# Nanobody design against a Tsi6 domain-containing protein

The target was a Tsi6 domain-containing protein, and the sequence used may represent one domain of it. The site was a helical surface mixing charged, polar and hydrophobic side chains.

Target sequence: MIKLNNLSTDLKHVTVEYLDIVNYEIARENICGYIFLLSRLSKDAEPTEKMQMESKVQDLIYYRDNLQIEDKDNIQKVLNTLIPEYQAEQNNQTAKKN

Starting nanobody (VHH): QVQLVESGGGLVQTGGSLRLSCAASGRTFLIQRIGWFRQAPGKEREFVSSIQIIREPTFYANSVKGRFTISRDNAKNTVYLQMNSLKAEDTAVYYCAAAFSLRGPPDPPESYGYWGQGTQVTVSS

In silico complex, binder last:
């Protein structure tokens, strides 16, 4: 267990454990993968869908850049919401190619 | 494309509760925000509440704060609006709408690119 003692007053009740570190890294890696997938798909998308994908890429970049290791709830939302969504779209693209 | 289907509307007495559902289907991974709007006869469509999909931050019109709660069930691609302490002025057709960008503000209808067909909520004395 790694504790982040001496953080600011707003963060003094937060602890960071090894599992939190692993989940944080998994979340960031999958956000990066999703950014790459959508960037690739947007190149061949119809104009309206291209704009929507490009907008989501910008939102994902913002999420990645602002994801804090101490924000356990936000990391869990990424793991439970974003990663399954990304995996489903990856699987959909693989099925189309086959 | 995306499809949105509202449900859960009905007739309820003042002070009662209803829970509206907005079920999303199709290419839902492109949705960035779901909002609830309402329209009473002879009035313009009015913002009620919204939720961003990934972080799930929520926004509420002042007239419904403390009484309405928006939430999301990620597994079902469904957004809920729990409406408590209902008043006669809450009577309206309620619409859910999808935004495909977070760059716009959450409250004007112009931020939303797709709309459901609506569900009637009637609050009687």

Numbering runs sequentially along each chain rather than following an antibody scheme. Every structure and outcome here came from computation, not from experiment.

In the starting model, the binder's CDR1 reached a stretch of the target that included Glu49, Met53 and Lys56. CDR2 lay against target Tyr63, Lys77 and Leu82, and CDR3 against target Gln52, Ser55 and Asp59. This design served as the current lead when the trials began.

## 1. p.Ile54Ala

The predicted effect of p.Ile54Ala was negative. Binder Ile54, in CDR2, had packed against target Tyr63 and Leu82, whereas the alanine variant could not be placed reliably. A lone methyl group probably covered too little of this hydrophobic patch.

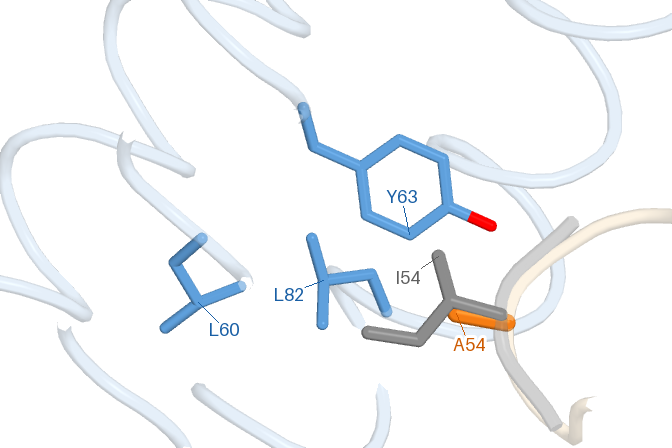
p.Ile54Ala overlaid on the earlier pose near target Leu60, Tyr63 and Leu82, with the old side chain gray, the new one orange and target residues blue. Here and below, any dashes link polar atoms that lie close in one sampled model; the text counts only contacts that most of the models share.

## 2. p.Arg27Ser, p.Ile54Val, p.Arg55His and p.Arg103Tyr

Together, these mutations had a negative predicted effect. They removed an arginine from each CDR, including binder Arg27, which had formed a salt bridge with target Glu49, and shortened binder Ile54. No dependable complex emerged, and no single mutation could be blamed.

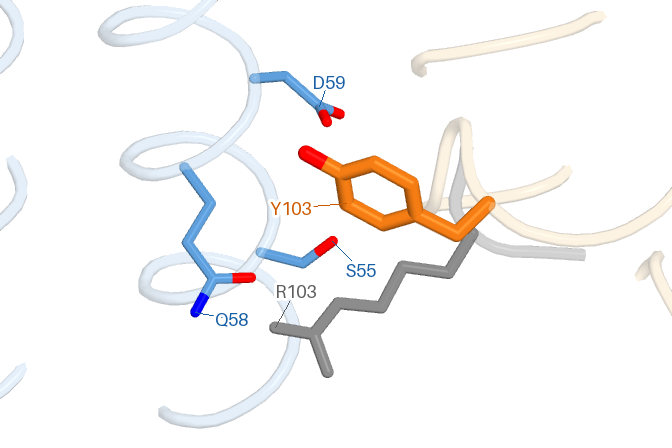
p.Arg103Tyr overlaid on the earlier pose near target Ser55, Gln58 and Asp59.

## 3. p.Arg27Met

For p.Arg27Met alone, the prediction was negative. Binder Arg27, in CDR1, had paired with target Glu49 while lying near the like-charged target Lys96. Methionine offered a long side chain without charge, and the pose became uncertain, suggesting that the salt bridge outweighed any repulsion.

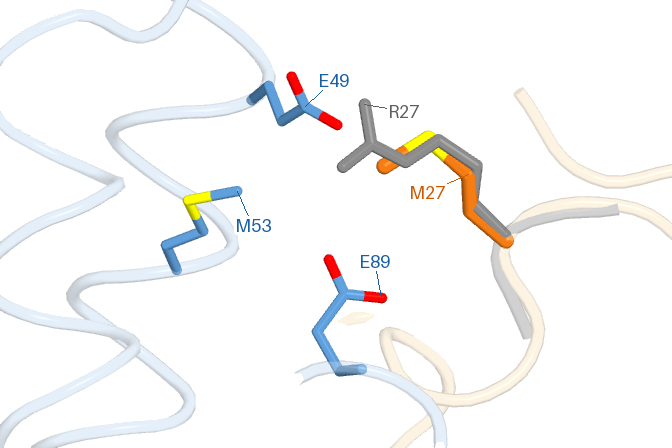
p.Arg27Met overlaid on the earlier pose near target Glu49, Met53 and Glu89.

## 4. p.Ile54Phe

The mutation p.Ile54Phe was predicted to have a negative effect. Isoleucine's packing against target Tyr63 and Leu82 gave way to an unreliable pose. Phenylalanine is also hydrophobic, so its larger, rigid shape may have been the difficulty.

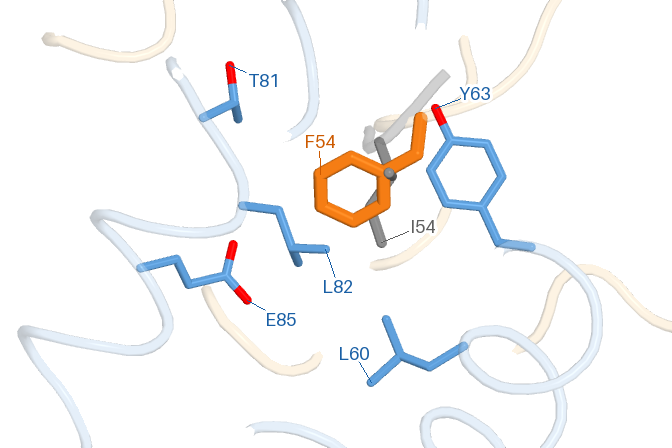
p.Ile54Phe with target Leu60, Tyr63, Thr81, Leu82 and Glu85.

## 5. p.Ile54Asn

With p.Ile54Asn, the predicted effect was negative, and the binder's placement was again doubtful. Asparagine is close to isoleucine in size, but its polar amide was probably a poor substitute against target Tyr63 and Leu82.

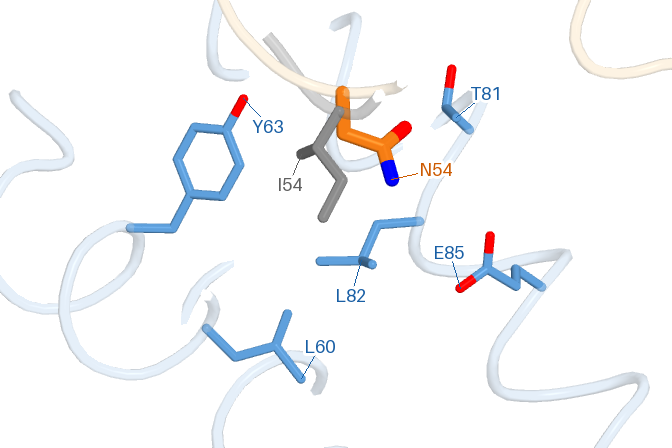
p.Ile54Asn overlaid on the earlier pose near target Tyr63, Leu82 and Glu85.

## 6. p.Arg27Glu, p.Ile54Arg, p.Arg55Glu and p.Phe100Gln

This combination gave a negative prediction and no trustworthy pose. It reversed the binder's charge opposite target Glu49, put charged residues at both CDR2 positions that had touched target Tyr63, and removed the CDR3 ring that had rested on target Gln52. Any of these could have contributed.

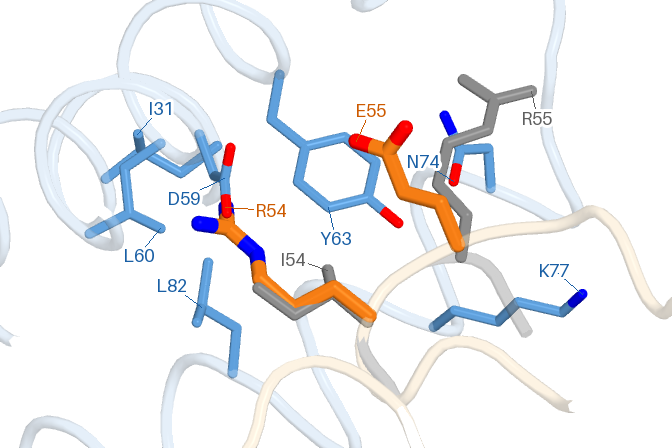
p.Ile54Arg and p.Arg55Glu overlaid on the earlier pose near target Tyr63, Asn74, Lys77 and Leu82.

## 7. p.Arg55Leu

The predicted effect of p.Arg55Leu was strongly positive. Binder Arg55, in CDR2, had packed on target Tyr63 and made a backbone hydrogen bond to target Lys77. Leucine kept both and added packing on target Asn74, while binder Leu102 also came against Tyr63. A neutral, hydrophobic side chain plausibly suited the aromatic ring and spared a positive charge near Lys77. The variant became the current lead.

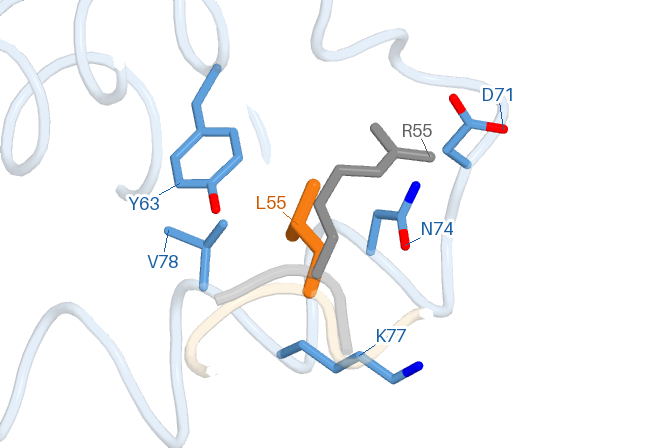
p.Arg55Leu with target Tyr63, Asn74, Lys77 and Val78.

## 8. p.Gln52Arg, p.Leu55Ile, p.Glu56Asp and p.Leu102Met

These mutations were jointly negative in the prediction. Binder Asp56 gained a salt bridge to target Lys77, but binder Ile55 lost leucine's contacts with target Asn74 and Lys77. Binder Met102 no longer reached target Tyr63, and binder Arg52 found no stable partner. The hydrogen bond from binder Ser101 to target Ser55 also disappeared. The new charge pair apparently could not offset these losses.

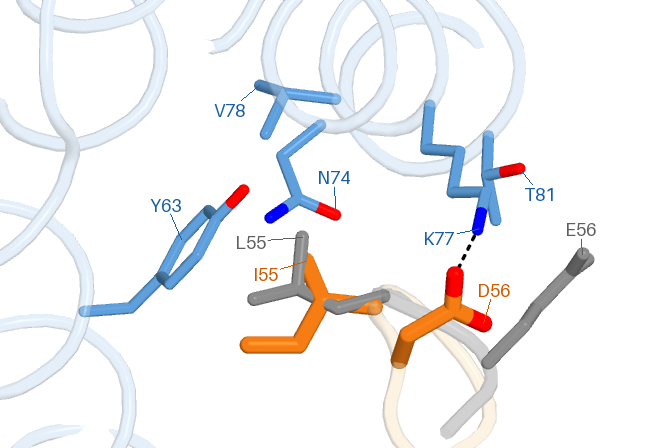
p.Leu55Ile and p.Glu56Asp with target Tyr63, Asn74 and Lys77.

## 9. p.Pro57Thr

A positive effect was predicted for p.Pro57Thr, which was carried into the current lead. Neither residue at this CDR2 position touched the target consistently, so contacts did not explain the gain. Removing proline's backbone constraint may have let the loop settle differently.

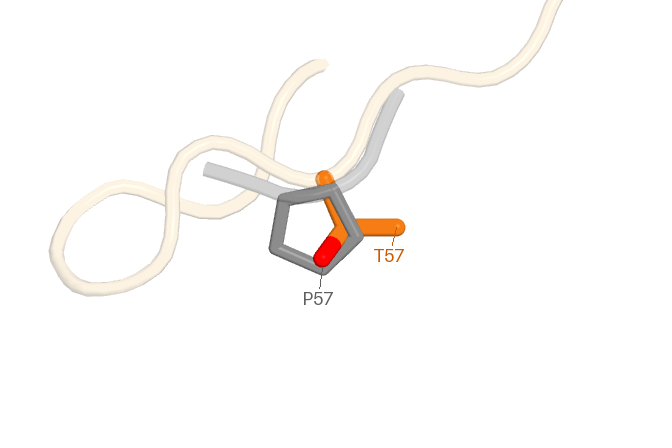
p.Pro57Thr, with no target residue close enough to be drawn.

## 10. p.Ser101Leu

The prediction for p.Ser101Leu was strongly negative. Binder Ser101, in CDR3, had hydrogen-bonded to target Ser55, and the leucine variant had no reliable pose. A bulky side chain with no hydroxyl probably fitted badly into this polar spot.

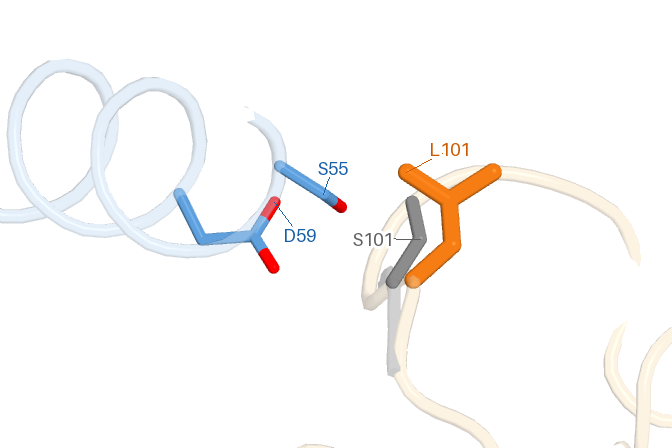
p.Ser101Leu with target Ser55 and Asp59.

## 11. p.Leu102Ala

The mutation p.Leu102Ala had a positive predicted effect and joined the current lead. In CDR3, alanine gave up leucine's packing on target Asp59 and Tyr63 but retained the backbone hydrogen bond to Asp59. Binder Arg103 now packed on target Asp59 and binder Glu56 on target Lys77. Binder Arg27 was no longer close to target Lys96, although binder Ser101 lost its bond to target Ser55. The smaller side chain may have allowed neighboring residues to seat better.

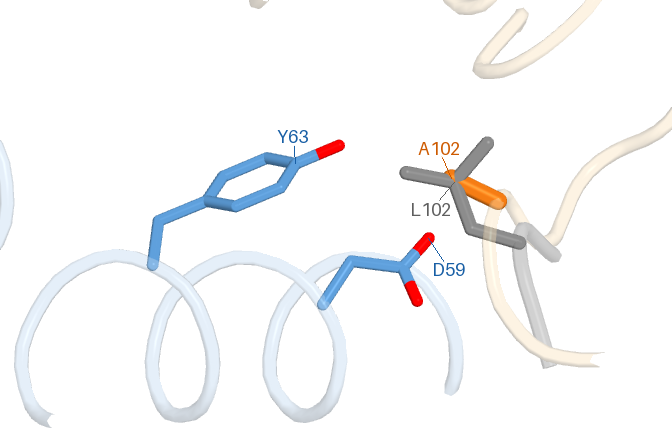
p.Leu102Ala with target Asp59 and Tyr63.

## 12. p.Leu55Lys

For p.Leu55Lys, the predicted effect was large and negative. Lysine still touched target Tyr63 and made a backbone hydrogen bond to target Lys77, but packing on target Asn74 was lost, as was the salt bridge from binder Glu56 to Lys77. Together with the earlier arginine result, this suggested that positive charge was unwelcome at binder position 55.

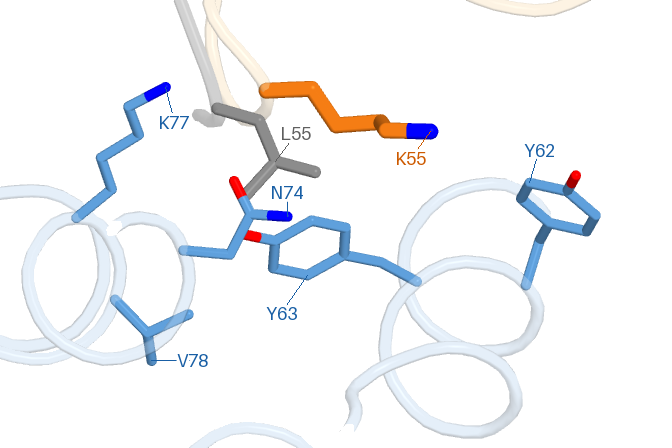
p.Leu55Lys with target Tyr63, Asn74 and Lys77.

## 13. p.Phe29Leu, p.Ile54Arg, p.Ser101Arg and p.Arg103Phe

The combined predicted effect was strongly negative. In CDR1, binder Leu29 lost phenylalanine's packing on target Leu38, Met53 and Glu89. Binder Arg54 formed a salt bridge with target Glu85 but approached the like-charged target Lys56. Binder Arg101 paired with target Asp59, while binder Phe103 left target Gln58 and reached target Tyr62 and Tyr63. Elsewhere, binder Glu56 lost its hold on target Lys77. New salt bridges did not rescue the set, though the cost could not be assigned to one mutation.

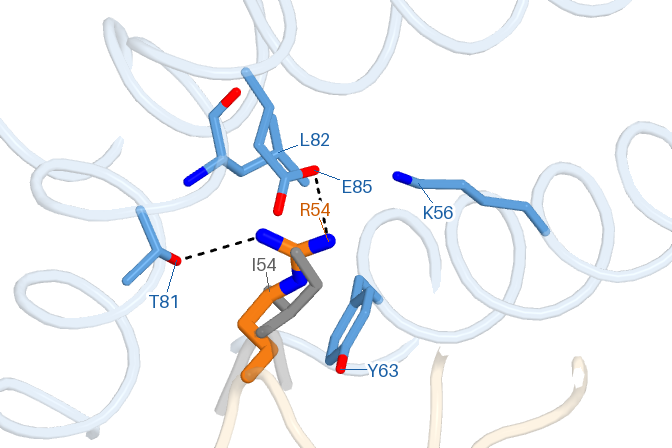
p.Ile54Arg with target Lys56, Tyr63, Thr81, Leu82 and Glu85.

## 14. p.Leu30Ala, p.Ile53Leu, p.Leu55Val and p.Arg103His

This set drew a strongly negative prediction, with no credible placement. It shortened binder Leu30, which had packed on target Glu49, Gln52 and Met53, and binder Leu55, which had packed on target Tyr63 and Asn74. It also replaced binder Arg103 beside target Gln58 and Asp59, and the peripheral binder Ile53. Reduced packing across several loops was a plausible cause.

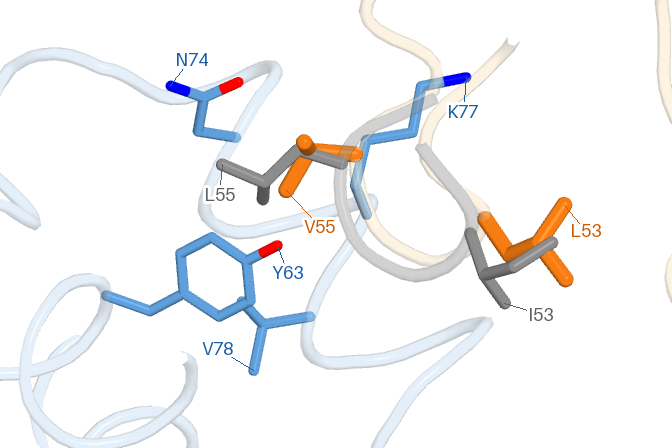
p.Leu55Val and p.Ile53Leu overlaid on the earlier pose near target Tyr63, Asn74, Lys77 and Val78.

## 15. p.Phe29Tyr

The predicted effect of p.Phe29Tyr was neutral, leaving the current lead unchanged. Tyrosine preserved the packing on target Leu38, Glu85 and Glu89 and the backbone hydrogen bond to target Lys56. It lost target Met53, and binder Leu30 lost target Glu49. The shared aromatic ring seemed to do most of the work.

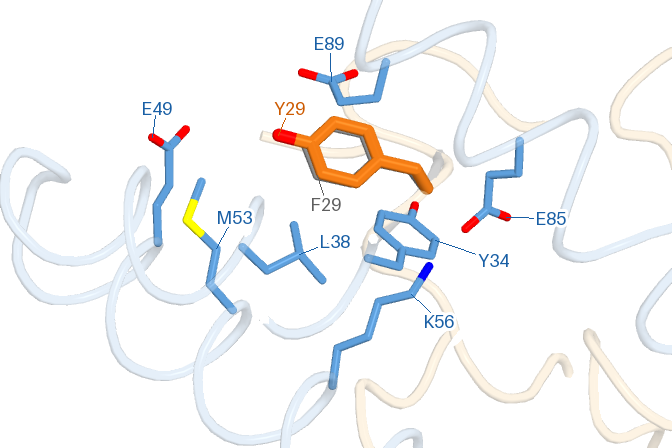
p.Phe29Tyr with target Leu38, Met53, Lys56, Glu85 and Glu89.

## 16. p.Ser101Thr

With p.Ser101Thr, the prediction was essentially unchanged, and serine stayed. Binder Ser101 had only grazed target Ser55 and Asp59 in the current lead, whereas threonine hydrogen-bonded to Asp59. A small hydroxyl-bearing residue appeared to be tolerated, but the added bond brought no clear benefit.

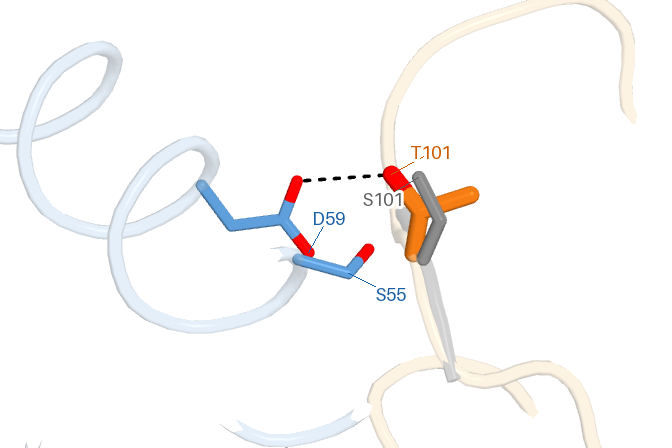
p.Ser101Thr with target Ser55 and Asp59.

## 17. p.Ile54Val

The mutation p.Ile54Val was neutral in the prediction and was not kept. Valine maintained the packing on target Tyr63 and Leu82, probably because it shares isoleucine's branched, hydrophobic shape. Nearby, binder Leu55 regained its backbone hydrogen bond to target Lys77 as binder Glu56 lost its salt bridge there.

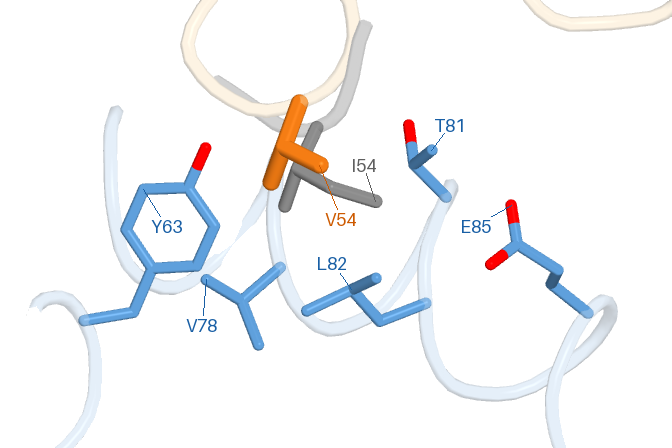
p.Ile54Val with target Tyr63, Thr81 and Leu82.

## 18. p.Ile54His, p.Glu56Tyr, p.Ala102Val and p.Tyr114Thr

The predicted effect of this combination was positive, and it became the current lead. Binder His54 left target Tyr63 but kept target Leu82, adding packing and hydrogen bonds with target Thr81 (through the backbone) and Glu85. Histidine's ring can both pack and hydrogen-bond, which may have suited this partly polar edge.

Binder Tyr56 traded the salt bridge to target Lys77 for packing on Lys77 and Thr81. Binder Val102 restored packing on target Asp59 and Tyr63, while binder Thr114, in CDR3, made no lasting contact. Binder Gln32 also gained hydrogen bonds to target Lys56 and Asp59. The improvement belonged to the set as a whole.

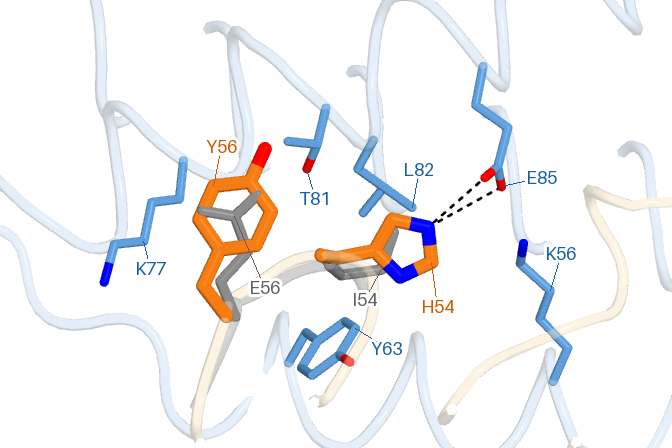
p.Ile54His and p.Glu56Tyr with target Tyr63, Lys77, Thr81, Leu82 and Glu85.

## 19. p.Tyr56Gly

No appreciable effect was predicted for p.Tyr56Gly, and tyrosine was retained. Glycine gave up the packing on target Lys77 and Thr81, which suggested that the binder's Tyr56 side chain contributed little in this background.

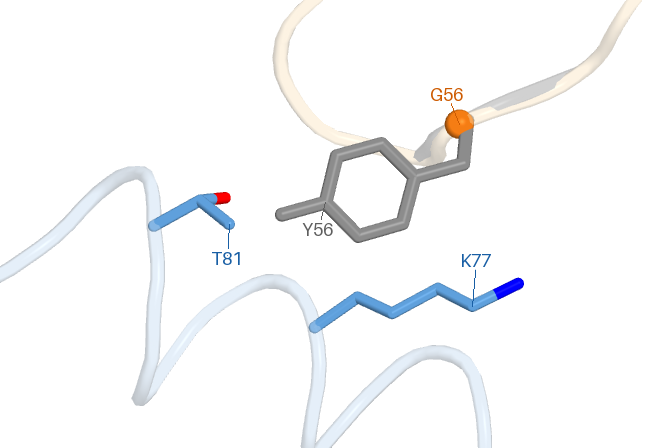
p.Tyr56Gly with target Lys77 and Thr81.

## The resulting design

The best design came from trial 18 and carried p.Ile54His, p.Arg55Leu, p.Glu56Tyr, p.Pro57Thr, p.Leu102Val and p.Tyr114Thr relative to the start. Its predicted improvement over the starting nanobody was large, and its interface was modelled with confidence.

Final sequence: QVQLVESGGGLVQTGGSLRLSCAASGRTFLIQRIGWFRQAPGKEREFVSSIQIHLYTTFYANSVKGRFTISRDNAKNTVYLQMNSLKAEDTAVYYCAAAFSVRGPPDPPESYGTWGQGTQVTVSS

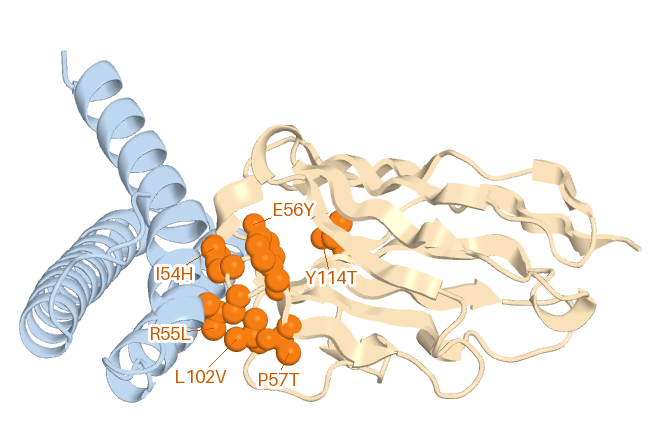
The whole final complex, with the target pale blue, the binder pale orange and side chains that differ from the start as orange spheres.

## What the predictions favored

In CDR1, the predictions favored arginine at binder position 27, opposite target Glu49, and an aromatic ring at 29, against target Leu38, Glu85 and Glu89. Binder Leu30 and Gln32 completed this part of the interface, though neither was tested alone.

In CDR2, the clearest preference was for leucine over arginine or lysine at binder position 55, beside target Tyr63 and Lys77. Position 54 accepted isoleucine or valine against target Leu82, or histidine reaching target Glu85 as part of a combination. Position 56 could do without a side chain, and threonine was preferred to proline at 57.

In CDR3, the models favored serine or threonine at binder position 101 and a small hydrophobic residue at 102, where the backbone bonded to target Asp59. Binder Phe100 packed on target Gln52, and binder Arg103 formed a salt bridge with Asp59 in the final model, although neither contribution was isolated.

The predictions argued against removing the charge at binder position 27, placing a positive charge at 55 or using leucine at 101. Alanine, asparagine and phenylalanine at 54 were also disfavored, at least in the starting background.